# Shaping a nanobody against a bacterial phosphopantetheine-binding protein

The target is a bacterial phosphopantetheine-binding protein, or possibly one domain of it: MAVTANDVLELMKEAGIKASVVASLKNDVPLLSQGMDSLDIPIVAAAVEAKYGVKLSSAQSSQLKTINDLAAFLSK

The binder starts as this nanobody: EVQLVESGGGLVQPGGSLRLSCAASDYDFENHRIGWYRQAPGKGREFVAAIIPETTTRYADSVKGRFTISRDNSKNTVYLQMNSLRAEDTAVYYCAAFGVIAHWYTYWGQGTQVTVSS

The two are predicted to dock like this:
Amino acid sequence: MAVTANDVLELMKEAGIKASVVASLKNDVPLLSQGMDSLDIPIVAAAVEAKYGVKLSSAQSSQLKTINDLAAFLSK
Amino acid sequence: EVQLVESGGGLVQPGGSLRLSCAASDYDFENHRIGWYRQAPGKGREFVAAIIPETTTRYADSVKGRFTISRDNSKNTVYLQMNSLRAEDTAVYYCAAFGVIAHWYTYWGQGTQVTVSS
Repeated sequence: MAVTANDVLELMKEAGIKASVVASLKNDVPLLSQGMDSLDIPIVAAAVEAKYGVKLSSAQSSQLKTINDLAAFLSK
Repeated sequence: EVQLVESGGGLVQPGGSLRLSCAASDYDFENHRIGWYRQAPGKGREFVAAIIPETTTRYADSVKGRFTISRDNSKNTVYLQMNSLRAEDTAVYYCAAFGVIAHWYTYWGQGTQVTVSS
């Protein structure tokens, strides 16, 4: 099943990330270099696990930096 | 792979105190951050407190002045001292390790229940 970058952005909003922050994010830029608060990352990761059943604690997930990276990882 | 084990939860009366522990293994404080999050029934996980680089601590507004996060590097353990507990603090408390370099990396502990009830 294909997961899109927009699906990830919508999930971030549903998880409680401010809509203005999500709207400013670029899909192919590393997340923490574009103003994302690192303290919000675990909240998004919990939402990912709840929606897709995927944990972001593997060695493979350690290479994911962008919204596009996460969407591709979830589409596997 | 990082491993986190929470402990110290329990049943306590309003106004009481608990100290939670998060014991880490395979954890590197230089490459990971650790924080406490909590989840009340039917709600999403919310931020509580974290230790971030250069010994800076962050707290959610709802817990400032009541909760204190600390770490003991010799034991690879992070603590959450919770004072003046209220019914609204009732939740499963989780510690999380999240990466600085691996922006999406997150490991969650299994959680410890805190119940504040008369």

The site is mostly helical. On the target, L39, I41 and P42 form a nonpolar patch beside acidic D37. L31, V44, L64, I67 and L70 make a hydrophobic cluster, and S57, S58, S61 and S62 a polar stretch.

At the start, the binder's framework residues Y37, F47 and W108 lie around the patch, R58 in CDR2 pairs with target D37, and W104 in CDR3 reaches into the cluster. Numbering is sequential along each chain and follows no antibody scheme.

All structures and outcomes here are computed rather than measured, with each effect taken from a comparison of predicted interfaces. Each design is built on the best so far, the incumbent, and judged against it.

## 1. What do A50L, I101W and T106L do?

Predicted affinity falls sharply. In the starting binder, A50 in CDR2 and I101 in CDR3 only graze the target, while T106 rests on target P42 and A45 and forms backbone hydrogen bonds with target L56 and S57. All three replacements are bulkier, so crowding is plausible, but the new complex is too uncertain to show it.

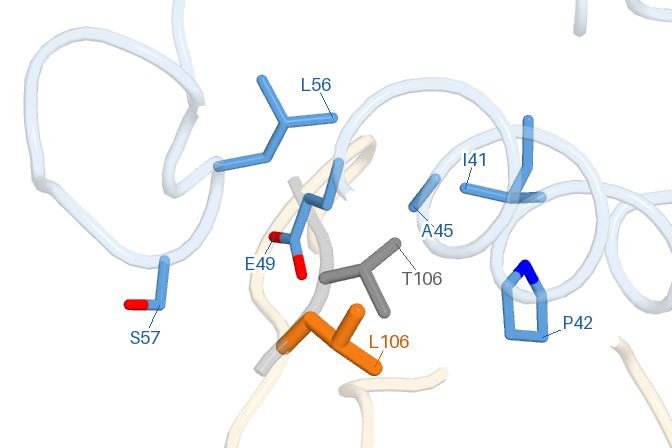
T106L near target P42, A45, L56 and S57, with the old side chain gray, the new one orange and target residues blue. Dashes in these pictures mark polar contacts in a single prediction; the text goes by what most predictions agree on, which may be fewer bonds.

## 2. How do G99A, H103V and Y107L fare?

This design scores above the start and becomes the incumbent. In CDR3, H103 hydrogen-bonds to the backbone of target L31 and L32. Valine instead lies against those leucines and target I41, while its backbone bonds to target S61. Binder A99 only brushes target I41, and L107 gives up the tyrosine's contact with target S57.

Elsewhere, binder F98 gains target I41, binder V100 meets target L32, and binder R33 bonds to target S38. A closer nonpolar fit may explain the gain, though no single change can claim it.

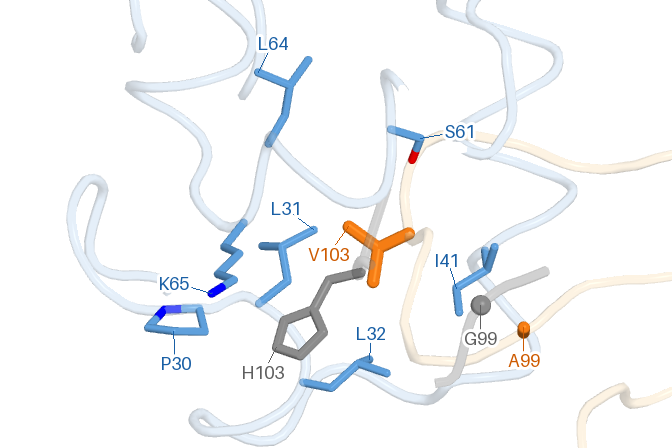
H103V and G99A among target L31, L32, I41 and S61.

## 3. What follows from R33I, R58Y and Y105R?

The result scores far below the incumbent, with no reliable placement on the target. The changes remove the CDR1 arginine that bonds to target S38, the CDR2 arginine that pairs with target D37, and the CDR3 ring lying on target S57 and S58. Any of these losses could matter.

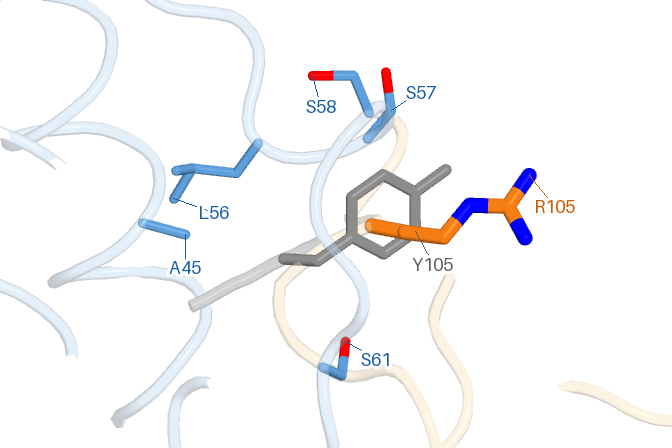
Y105R beside target S57, S58 and S61.

## 4. What about R58H, A102Q and Y105T?

Predicted affinity drops steeply. Binder H58 still touches target L39, but histidine is shorter than arginine and mostly neutral, and the salt bridge to target D37 disappears. In CDR3, Q102 loses alanine's hold on target S61, while T105 bonds to that serine but no longer reaches target S58.

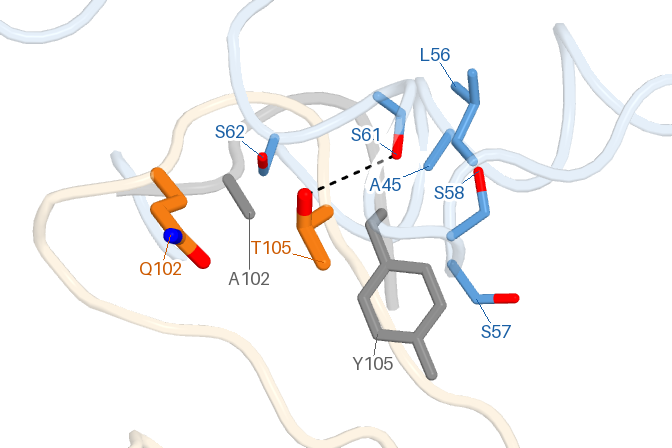
Y105T and A102Q along target S57, S58, S61 and S62.

## 5. Where do A96Q, F98W and Y105K lead?

They score far below the incumbent. Binder A96, at the base of CDR3, sits on target P42, and binder F98 spans target L39, I41 and P42. Larger side chains may not fit there, and lysine lacks the flat face of binder Y105. Without a dependable structure, these remain guesses.

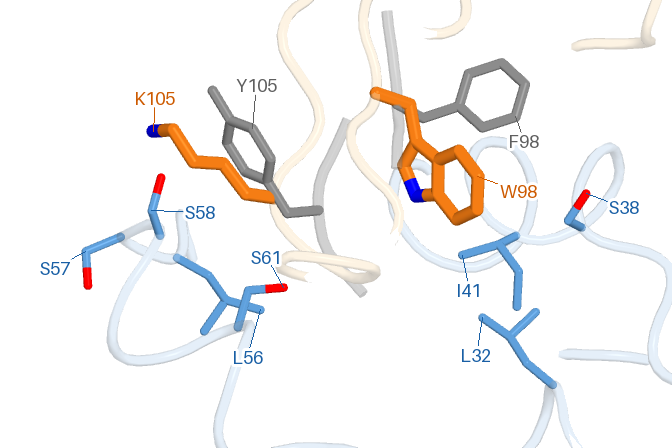
Y105K and F98W with target I41, S57, S58 and S61.

## 6. How do V103L, W104I and T106I compare?

Predicted affinity falls a long way. Binder W104 reaches target L31, V44, I67 and L70, and isoleucine reaches none of them, settling by target L56, S61 and L64. Binder L103 picks up target L70 and binder I106 adds target I41, but these apparently cannot replace the broad tryptophan ring.

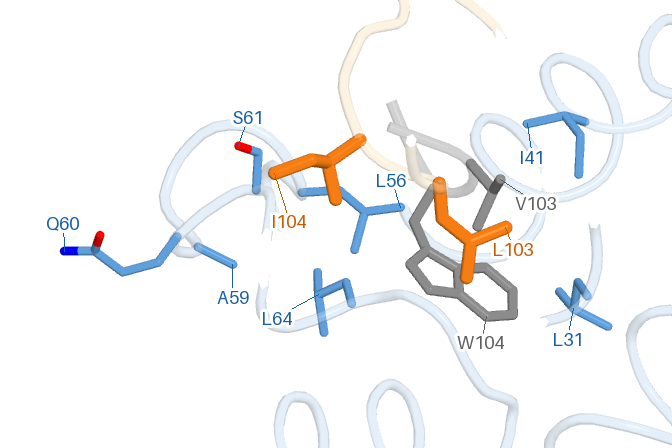
W104I and V103L near target L31, I41, L56, S61 and L64.

## 7. What happens with A50I, I101F and A102Q?

The design scores well below the incumbent. Binder I50 gains firmer contact with target L39, but binder F101 only skims target L32. Binder Q102 loses the backbone hydrogen bond to target S61, and nearby A96, F98 and V100 shed contacts too, suggesting that CDR3 sits less snugly.

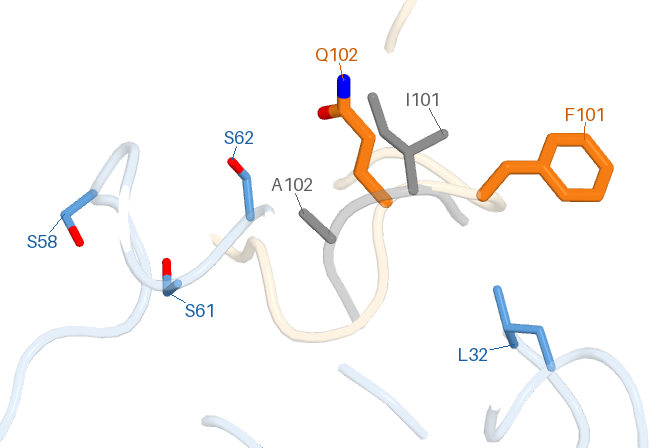
A102Q and I101F with target L32, S58, S61 and S62.

## 8. What comes of I52D, R58A and A102E?

Predicted affinity falls. In CDR2, position 52 makes no lasting contact before or after, while A58 cannot form the salt bridge to target D37. Binder E102 leaves target S61 to bond with the backbone of target L32. The added negative charge may also suit an acid-bearing site poorly.

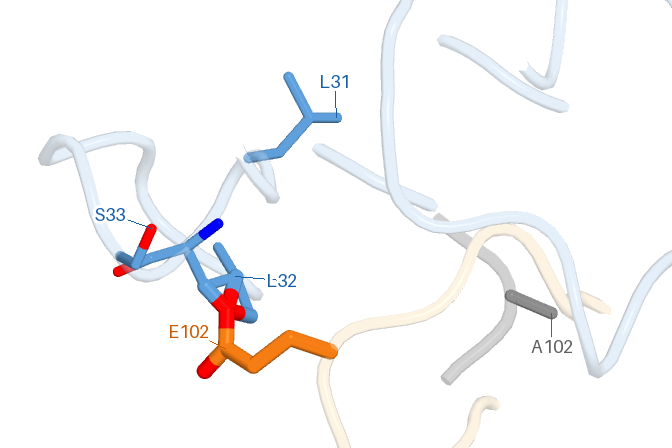
A102E near target L31, L32 and S33, with the old binder laid onto the new pose.

## 9. What is the effect of R33L, F98L and V103T?

It is a large fall in predicted affinity, and the binder's position becomes uncertain. Its L33 side chain cannot hydrogen-bond to target S38, its L98 offers the patch less surface, and its T103 puts a hydroxyl where valine meets target L31, L32 and I41. Each is a plausible cost.

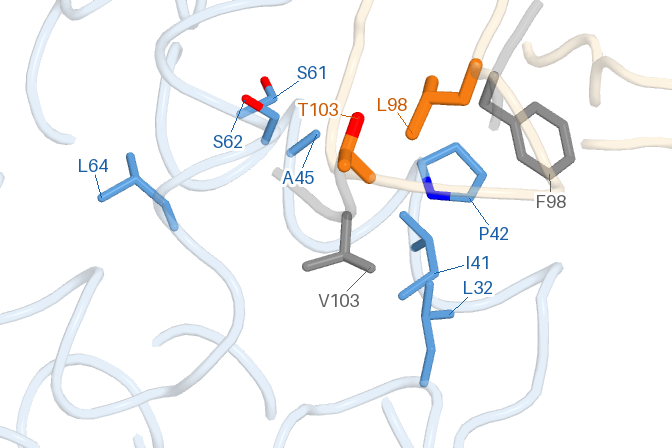
V103T and F98L near target L32, I41, P42 and S61.

## 10. How do I52Y, R58Y and V100T play out?

Together they score far below the incumbent. Both new CDR2 tyrosines lean on target L39, but neither supplies a positive charge for target D37. Binder T100 also loses valine's contact with target L32. Extra aromatic contact does not seem to cover those losses.

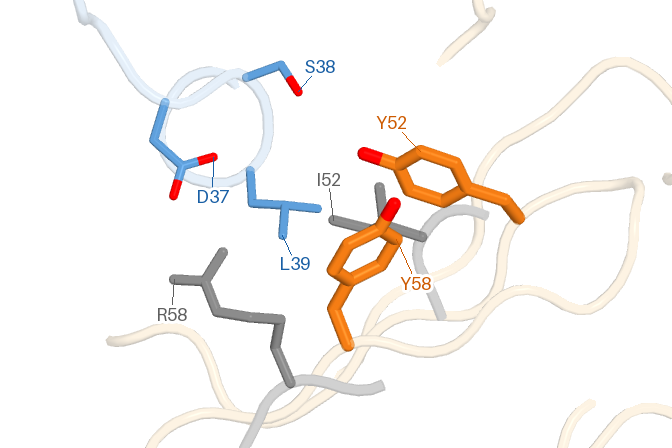
R58Y and I52Y beside target D37, S38 and L39.

## 11. Where do I52V, A102N and T106I land?

This design scores below the incumbent. Binder V52 stays clear of the target, and binder I106 touches target P42 as threonine does. The clearer difference is binder N102, which loses the backbone hydrogen bond to target S61 and may loosen the loop.

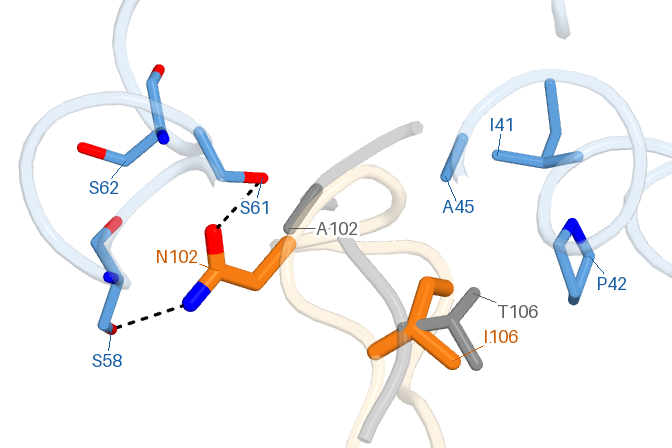
A102N and T106I with target P42, S61 and S62.

## 12. What do A50F, F98L and A102D bring?

Predicted affinity falls heavily. Binder F50 settles against target L39, but binder L98 keeps only target P42, losing L39 and I41. Binder D102 merely grazes the target's serines. Leucine appears too small to span the patch as phenylalanine does.

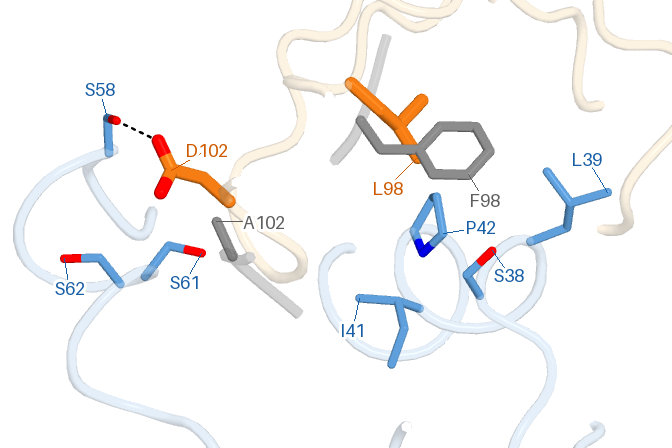
F98L and A102D with target L39, I41, P42 and S61.

## 13. What happens with R33K, I101N and T106S?

Predicted affinity rises, and these changes carry forward in a new incumbent. Binder K33 loses the hydrogen bond to target S38, binder N101 remains at the fringe, and binder S106 still rests on target P42. Binder Y105 also loses its backbone bond to target S61. The contacts do not explain the gain.

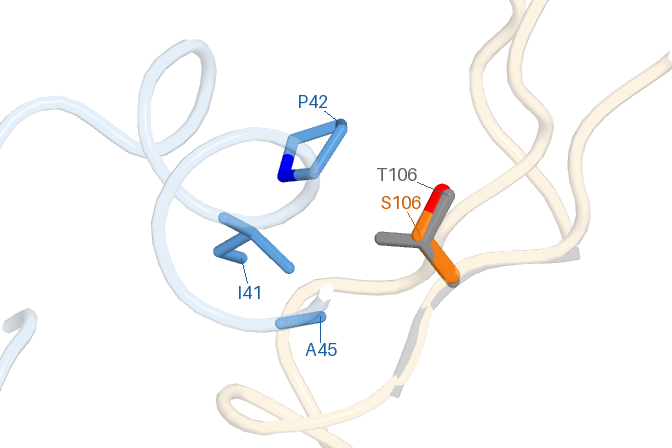
T106S beside target I41, P42 and A45.

## 14. How do A96E, W104M and Y105V fare?

They score far below the incumbent and yield no trustworthy complex. In the incumbent, W104 touches target V8 as well as the hydrophobic cluster, a space methionine probably cannot fill. Binder E96 puts a charge where alanine meets target P42, and binder V105 removes the ring from target S57 and S58.

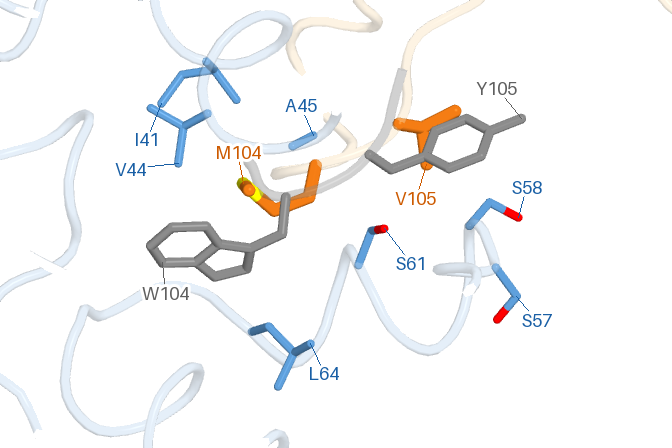
W104M and Y105V near target V44, S57, S58 and L64.

## 15. What about A96P, F98G and Y105H?

Predicted affinity plunges, and no clear binding arrangement emerges. In the binder, proline at 96 may distort the strand entering CDR3, glycine at 98 removes the ring covering target L39, I41 and P42, and histidine at 105 offers the target's serines a smaller face.

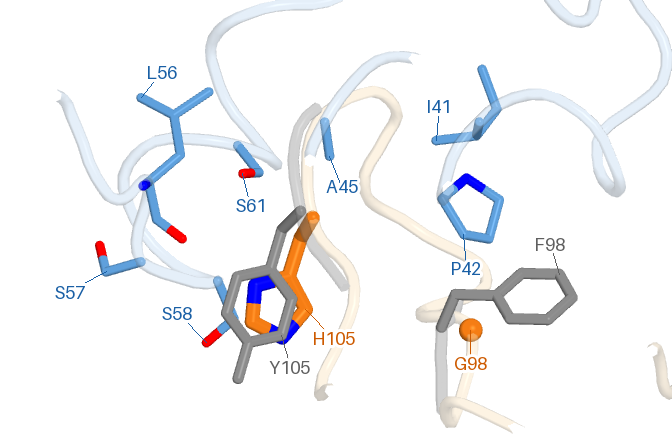
Y105H and F98G with target I41, P42, S57 and S58.

## 16. What do I52T, F98G and Y105H do?

This design scores far below the incumbent, again without a credible placement. Binder A96 is intact, so the fall does not require proline. Losing the F98 and Y105 rings is the shared suspect, though I52T also alters a binder residue that now touches target L39.

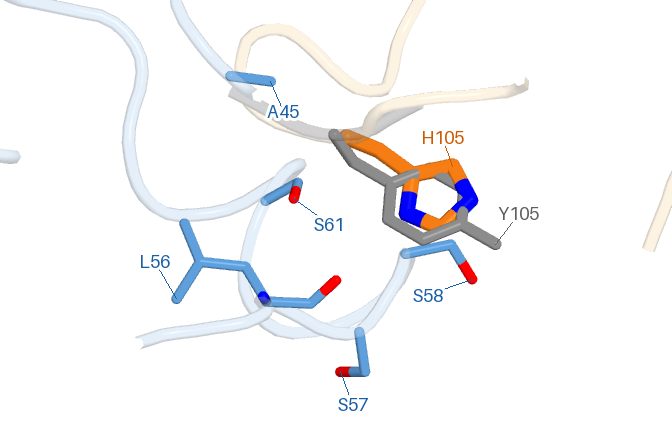
Y105H beside target S57, S58 and S61.

## What this target wants

The best is design 13, which carries R33K, G99A, I101N, H103V, T106S and Y107L and scores far above the start, with a confidently predicted interface: EVQLVESGGGLVQPGGSLRLSCAASDYDFENHKIGWYRQAPGKGREFVAAIIPETTTRYADSVKGRFTISRDNSKNTVYLQMNSLRAEDTAVYYCAAFAVNAVWYSLWGQGTQVTVSS

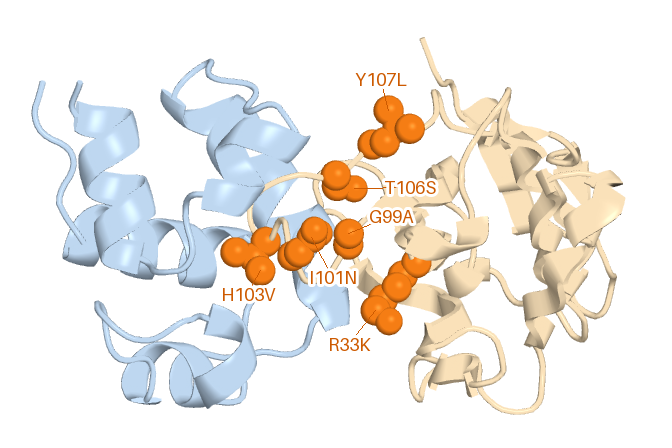
The final complex, with the target pale blue, the binder pale orange and side chains that differ from the start as orange spheres.

Because changes always come in groups, preferences at single positions are inferences. The predictions favor a binder with tryptophan at 104 in the hydrophobic cluster and phenylalanine at 98 across the nonpolar patch, supported by framework aromatics Y37, F47 and W108. They also favor arginine at 58 for target D37, valines at 100 and 103 against target L32, and tyrosine at 105 over target S57 and S58.

Around these anchors, the predictions favor small binder residues: alanine at 50 and 96, serine at 106, and alanine at 102, where the CDR3 backbone bonds to target S61. They argue against adding bulk or charge at those positions, replacing the CDR3 aromatics at 98, 104 and 105, or giving up the salt bridge.